The target is a bacterial DUF1330 domain-containing protein: MASAYIVFVRERSVDGDALAHYSALVPPTFAGRNVNFHVAYGRQEVLEGPKADGVVVLEFESWDEARRWYDSPEYQAAIPVRQGGATFRAILVEGTA

The starting nanobody, numbered sequentially along its chain, is: DVQLVESGGGLVQPGGSLRLSCAASGRTFSIYEMGWFRQAPGKAREFVVAINDNGGTQDAVSLEGRFTISRDNAKNTVYLQINSLRPEDTAVYYCASIVRPVFFFYPTVENFDYWGQGTLVTVSS

This is the structural model for those sequences.
């Protein structure tokens, strides 16, 4: 079964207090889940397209596990706080083999 | 334990520039991220800029990119370059470090484990 990934790109940041609040809400949402961080605001360079303030790449065991996390009540409650702090693209993708 | 020592503070004129240094010692191999915070008189300590162990950086949203962090891994030292200084930048600047693996999207005071004594930057009015 192929892993699945969620790619977050923070595009335009407007409220650091909201981003800080979001950052405190997120770690408990991973409790009991097998999630690997492959990228968490590492060094980046935008080669083409709009600027980005940061990138996170999460790996889940499967598409369904990624959906369960994203749709979880705990994470859903954090989304309005995240959106108050910045614009994001959040893209779920299936990995290869 | 990690010890952090800031240097480079002083009196500067508006529009000027200043470079602060923070030298880390002790268990420096355990550092995952270093950052700068500041505290103006009567204000809460606020995030300025941070750099993680793989070179990723984050800037405080409110400071609009006037503050740049860099690091010299061979010396376990980070630098804060402050450009276009304004009187409201007058503050004690603190270096801080994270020595545990944490996952967050924006640094806060509560994320940092060790702190330096601070160095005063005064921008004349």
């Amino acid at each position: 079964m192929a892993s699945a990934y969620i790619v977050f790109v923070r595009e335009r940041s407007v409220d650091g207090d909201a981003l800080a609040h979001y950052s405190a809400l997120v770690p408990p949402t991973f409790a009991g889940r097998n999630v690997n961080f492959h990228v968490a605001y590492g060094r980046q360079e935008v080669l083409e397209g709009p600027k980005a303030d940061g990138v996170v790449v999460l790996e889940f065991e499967s598409w369904d596990e990624a959906r369960r996390w994203y749709d979880s009540p705990e994470y859903q409650a954090a989304i309005p706080v995240r959106q108050g702090g910045a614009t994001f693209r959040a893209i779920l993708v299936e990995g290869t083999a | 334990d990690v010890q952090l020592v800031e240097s480079g503070g002083g009196l500067v004129q508006p529009g000027g520039s200043l470079r602060l240094s923070c030298a880390a010692s002790g268990r420096t191999f355990s550092i995952y991220e270093m950052g700068w915070f500041r505290q103006a008189p009567g204000k809460a300590r606020e995030f300025v800029v941070a750099i993680n162990d793989n070179g990723g950086t984050q800037d405080a949203v409110s400071l609009e990119g006037r503050f740049t962090i860099s690091r010299d891994n061979a010396k376990n030292t980070v630098y804060l370059q402050i450009n276009s200084l304004r009187p409201e930048d007058t503050a004690v600047y603190y270096c801080a470090s994270i020595v545990r693996p944490v996952f967050f999207f924006y640094p806060t005071v509560e994320n940092f484990d060790y702190w330096g004594q601070g160095t005063l930057v005064t921008v004349s009015s």

All structures and binding effects here are computed predictions, not measurements.

## Three CDR3 edits

What does F105P+Y106L+T108D do to complex formation?

It is predicted to be strongly disfavoured, so the starting nanobody remains the parent sequence. Binder F105 rests against target Y22, V26 and Y41, its backbone hydrogen-bonding to R10 and S23. Binder Y106 covers target G16, L19 and A20, and T108 also meets that alanine. The variant cannot be placed reliably, perhaps because both rings are gone.

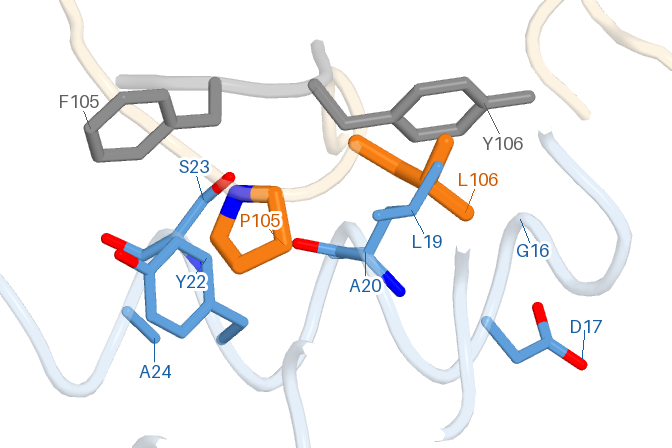
Y106L+F105P is overlaid on the parent pose near target L19, Y22 and S23, with old side chains gray, new ones orange and the target blue. In every panel, a dashed line is a polar contact in that particular model; some don't hold up in repeat predictions, and the text doesn't count them.

## Hydrophobic residues in CDR2

Is N54I+G55L an improvement on the parent sequence?

No, it is predicted to be a large step backward. Both original residues only graze target R43, yet the variant has no dependable binding mode. Bulky hydrophobic groups may suit this polar edge poorly.

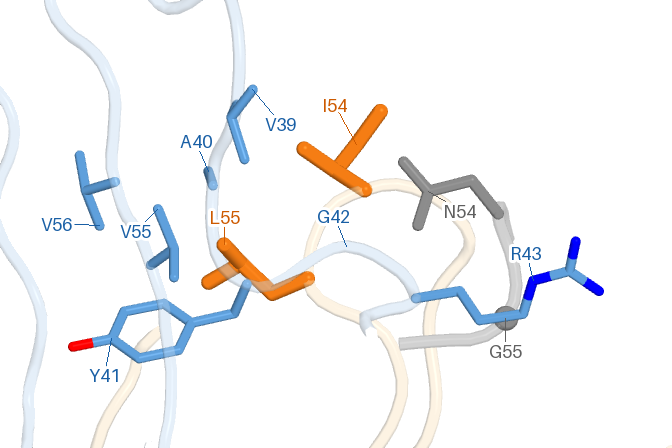
G55L+N54I is overlaid on the parent pose near target Y41, G42 and R43.

## Moving a tyrosine

If only better binders are worth making, does F105Y+Y106N qualify?

It doesn't; predicted binding falls sharply, with no convincing complex. A hydroxyl joins the ring facing target Y22 and V26, while the ring covering target L19 and A20 disappears. Either could be costly.

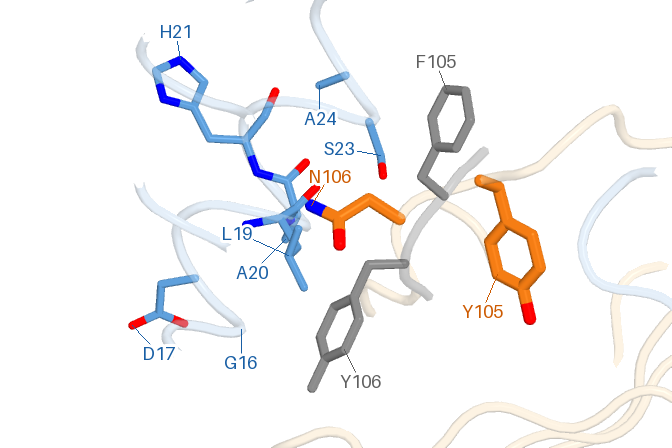
Y106N+F105Y is overlaid on the parent pose near target L19, A20 and S23.

## Aliphatic residues in CDR3

How does V99T+F104I+F105L affect complex formation?

It is predicted to be favoured, and this variant becomes the parent sequence. Binder L105 keeps the packing against target Y22, V26 and Y41 and adds S23, suggesting that a ring is unnecessary. Binder I104 remains peripheral, and T99 makes no lasting contact. Backbone hydrogen bonds from binder 105 to target R10 and binder 106 to target S23 are lost, so the contacts don't readily explain the gain.

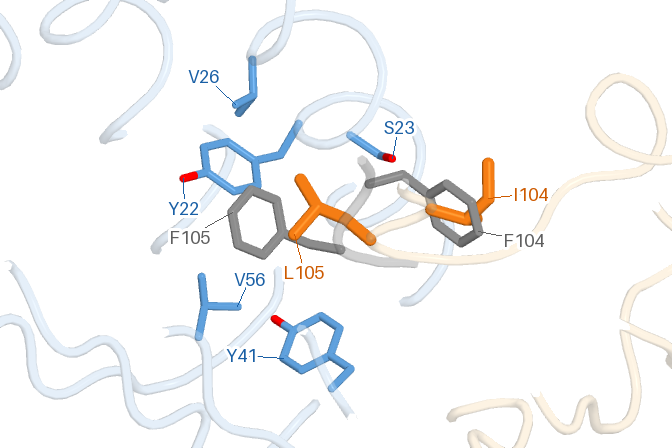
F105L+F104I is shown with target Y22, S23, V26 and Y41.

## Hydroxyls in CDR2

Does N52Y+G56S improve on the new parent sequence?

No, it is predicted to be far worse, with no reliable placement. Binder N52 hydrogen-bonds to the backbone of target Y41, while G56 skims target residues 41–43. Tyrosine may be too long to replace the small amide.

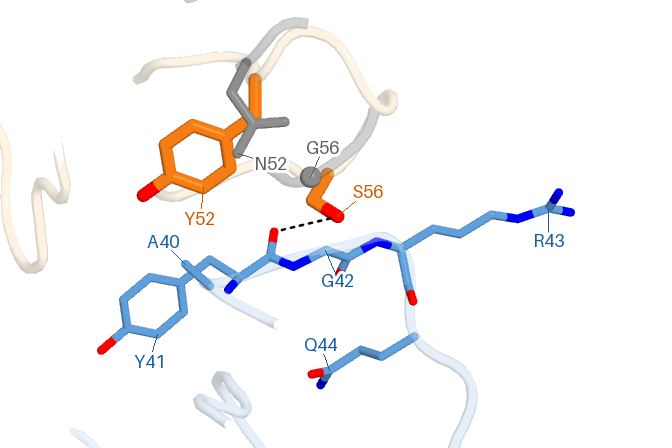
G56S+N52Y is shown with target Y41, G42 and R43.

## Branched side chains in two loops

Does N52V+N54L+Y106L make the cut for better binding?

It doesn't; expected binding drops steeply and the pose becomes uncertain. Valine has no side-chain group to hydrogen-bond with target Y41, and leucine probably covers target G16, L19 and A20 less well than tyrosine.

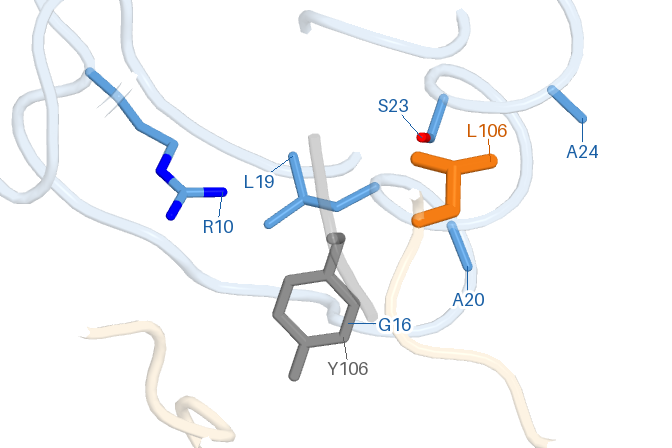
Y106L is overlaid on the parent pose near target G16, L19 and A20.

## Serine, leucine and threonine

What is the outlook for the complex with G55S+I104L+Y106T?

Formation is predicted to be heavily disfavoured, and no trustworthy pose emerges. Binder G55 and I104 hardly reach the target, so suspicion falls on losing Y106's broad contact with the target helix.

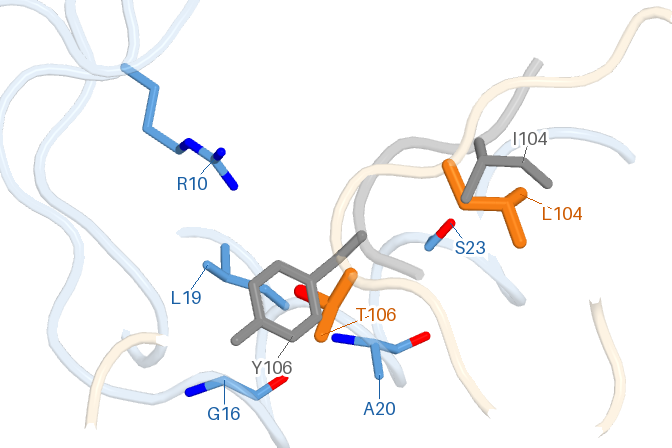
Y106T+I104L is overlaid on the parent pose near target L19, A20 and S23.

## Redistributing bulk

Is G56F+F103L+T108A a step forward?

No, it is a large predicted setback, without a settled pose. The edits trim side chains lying against target F37, A40 and A20, and add a ring beside target G42, where glycine may leave little spare room.

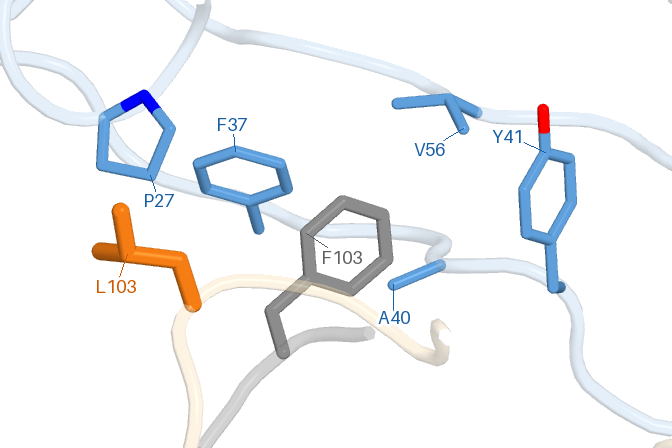
F103L is overlaid on the parent pose near target F37 and A40.

## Two methionines and an acid

Would N52M+G55E+Y106M earn a place on a tight budget?

It wouldn't; modelled binding plunges and the arrangement is unresolved. Glutamate could in principle attract target R43, but flexible methionines probably replace neither the hydrogen bond to target Y41 nor the flat ring against the helix.

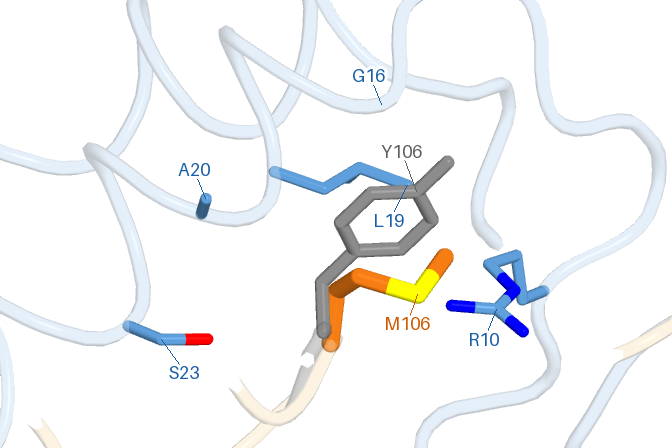
Y106M is shown with target G16, L19 and A20.

## Rearranging aromatics

How does the complex fare with Q58Y+F103W+Y106T?

Its formation is predicted to be much less favourable, with no clear docking position. Binder Q58 hydrogen-bonds to target R10 and leans on Y41. Replacing it, enlarging the ring against target F37 and shortening binder Y106 disturbs several patches at once, obscuring the cause.

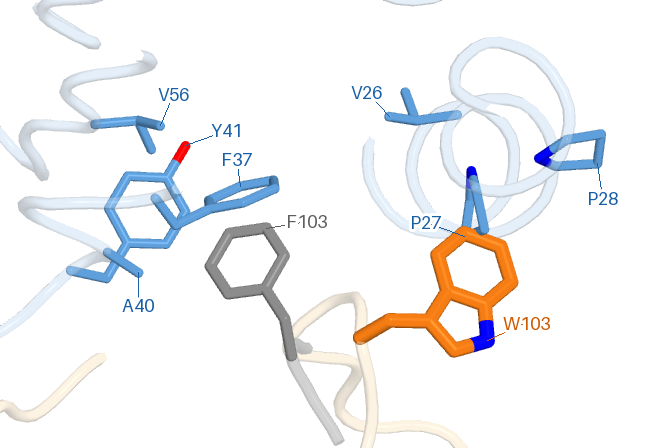
F103W is overlaid on the parent pose near target V26, F37 and A40.

## Aspartate, isoleucine and serine

Does G56D+L105I+Y106S beat the parent sequence?

No, it is predicted to fall far behind, lacking a credible pose. Isoleucine branches nearer the backbone than leucine and may fit differently against target V26 and Y41, while serine offers target L19 and A20 little surface.

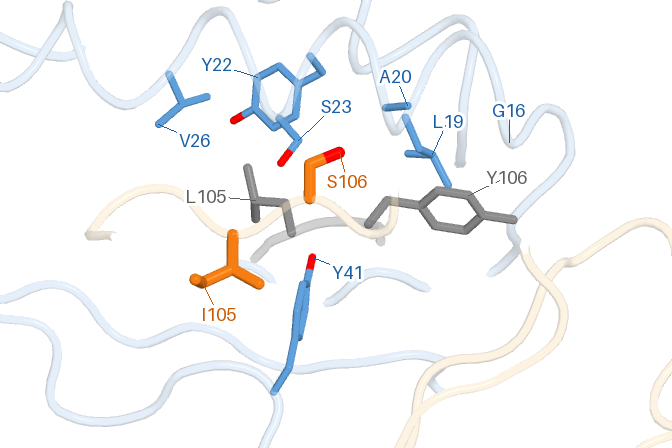
L105I+Y106S is overlaid on the parent pose near target L19, V26 and Y41.

## Long side chains in CDR3

Does L105Q+Y106R+T108L qualify as a stronger binder?

It doesn't; computed binding is much weaker and placement is unreliable. Glutamine and arginine bring polar groups to largely nonpolar contacts around target V26 and L19, and leucine may crowd target A20.

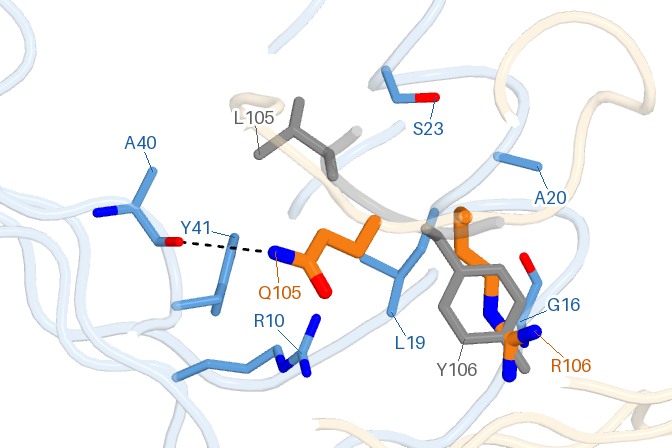
L105Q+Y106R is shown with target L19, S23 and Y41.

## CDR1 and a proline

What follows for complex formation from Y32K+M34T+F103P?

It is predicted to be favoured, and all three edits enter the parent sequence. Binder P103 still meets target F37 but loses A40, while binder L105 loses its contact with target Y22 and its hydrogen bond to S23. Neither CDR1 position steadily touches the target, before or after. Contacts leave the gain unexplained, though proline might help preshape the loop.

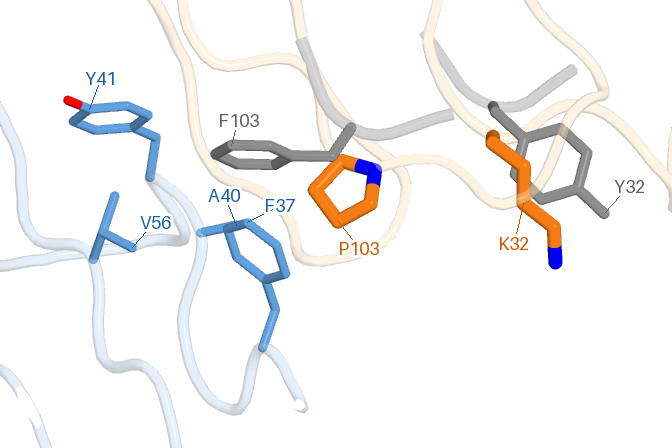
F103P+Y32K is shown with target F37, A40 and Y41.

## A ring and a charge in CDR2

Is N52F+Q58E an advance on this parent sequence?

No, it is predicted to be a major retreat. Binder E58 forms a salt bridge with target R10 but gives up glutamine's packing on target Y41. Binder F52 merely brushes that tyrosine, losing the hydrogen bond to its backbone. The charge pair apparently cannot compensate.

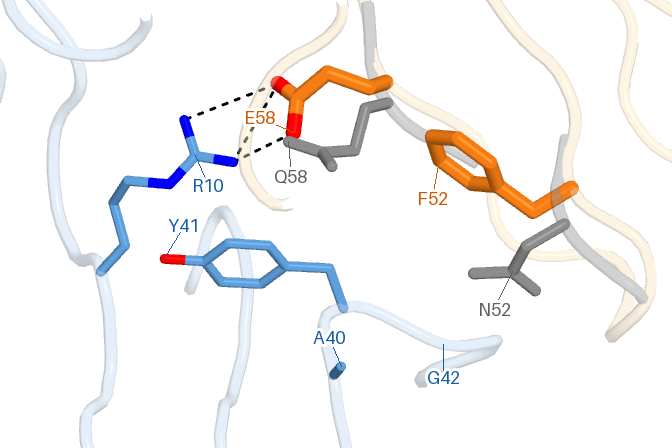
Q58E+N52F is shown with target R10 and Y41.

## Three phenylalanines

Is P103F+I104F+L105F worth making for tighter binding?

It isn't; predicted binding goes down. Binder F103 meets target F37 as proline does, and F104 stays marginal. Binder F105 adds packing against target Y22 and V56, plus backbone hydrogen bonds to R10, S23 and Y41. These richer contacts don't explain the decline.

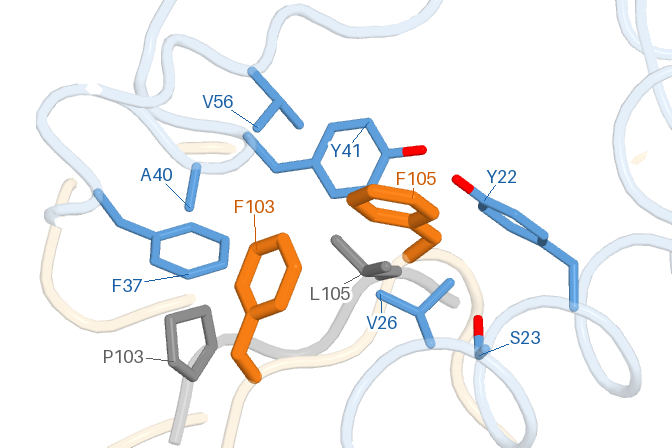
L105F+P103F is shown with target Y22, V26, F37 and Y41.

## Two rings in, one out

How does G55W+P103F+Y106T change complex formation?

It is predicted to be strongly disfavoured, leaving no well-defined pose. In the parent sequence, Y106 covers the target helix and again has its backbone hydrogen bond to target S23. Threonine may weaken that fit, while tryptophan may crowd target R43.

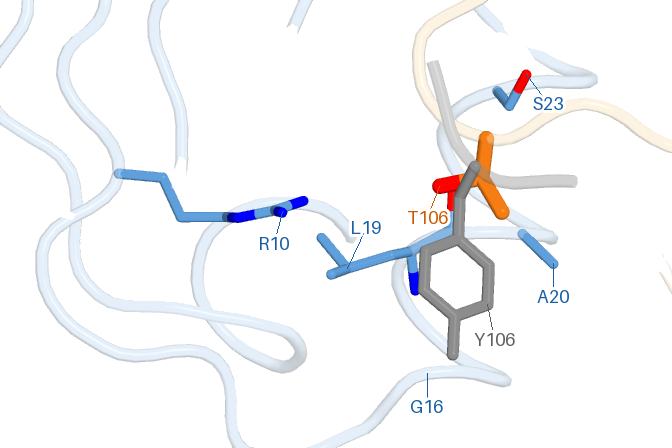
Y106T is shown with target G16, L19, A20 and S23.

## Aromatics and a glutamate

Does N52Y+L105F+Y106E improve matters?

No, it is predicted to be much worse, with no secure placement. The amide bonding to target Y41 is removed, and a charge faces nonpolar target L19 and A20. Binder F105 docks in other designs, making it a less likely cause of the lost pose.

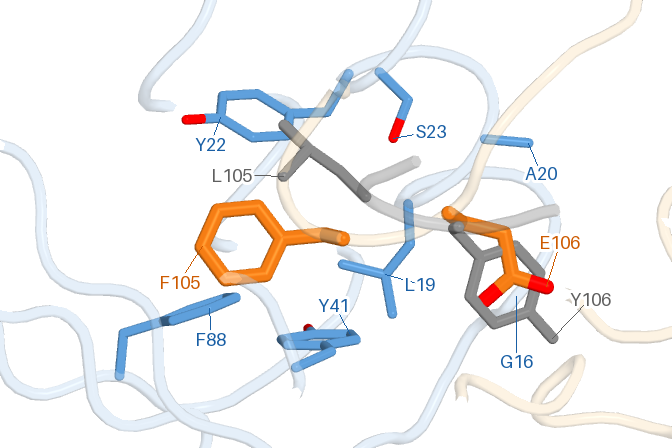
L105F+Y106E is shown with target L19, A20, Y22 and Y41.

## Two aspartates

With a budget only for gains in binding, does N54D+I98D qualify?

It qualifies; predicted binding goes up, and both edits are kept. Where binder N54 only grazes target R43, D54 makes a backbone-to-backbone hydrogen bond with it, and its negative charge may also suit the arginine. Binder position 98 has no persistent contact either way, but an indirect contribution cannot be excluded.

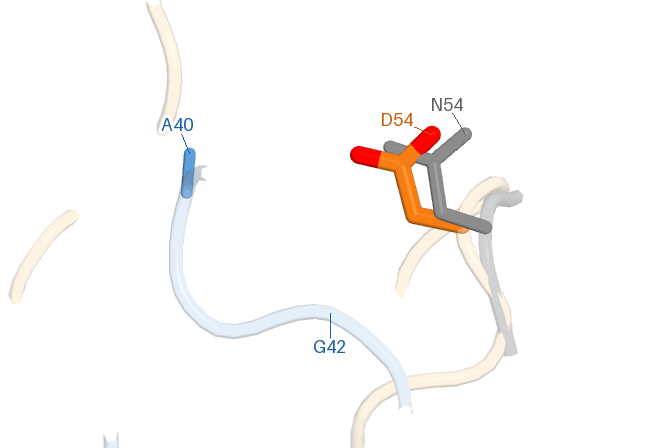
N54D is shown with target A40 and G42.

## The resulting design

Which design comes out best overall?

Predicted to be far better than the start, with a confidently modelled interface, it carries Y32K+M34T+N54D+I98D+V99T+F103P+F104I+F105L: DVQLVESGGGLVQPGGSLRLSCAASGRTFSIKETGWFRQAPGKAREFVVAINDDGGTQDAVSLEGRFTISRDNAKNTVYLQINSLRPEDTAVYYCASDTRPVPILYPTVENFDYWGQGTLVTVSS

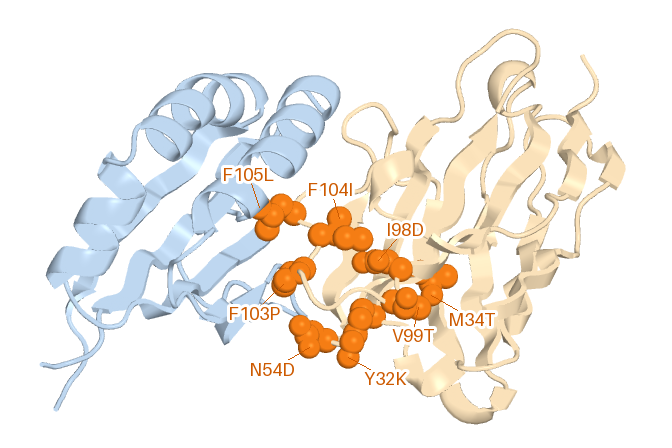
The final complex shows the target in pale blue and the binder in pale orange, with side chains that differ from the start as orange spheres.

What does this target want from a binder?

The predictions favour nonpolar packing from CDR3: tyrosine at 106 over target G16, L19 and A20, leucine at 105 against target S23, V26, F37 and Y41, and proline at 103 against target F37 and A40. Binder T108 meets target A20, and the unedited framework residue V61 covers target S13, V14 and G16.

In CDR2 they favour polar residues: N52 bonding to the backbone of target A40 and Y41, D54 pairing its backbone with target R43, and Q58 bonding to target R10.

They argue against replacing binder Y106 or N52, enlarging G55 or G56, or restoring all three phenylalanines at 103–105. Because every edit comes in a combination, these preferences are inferences rather than isolated effects.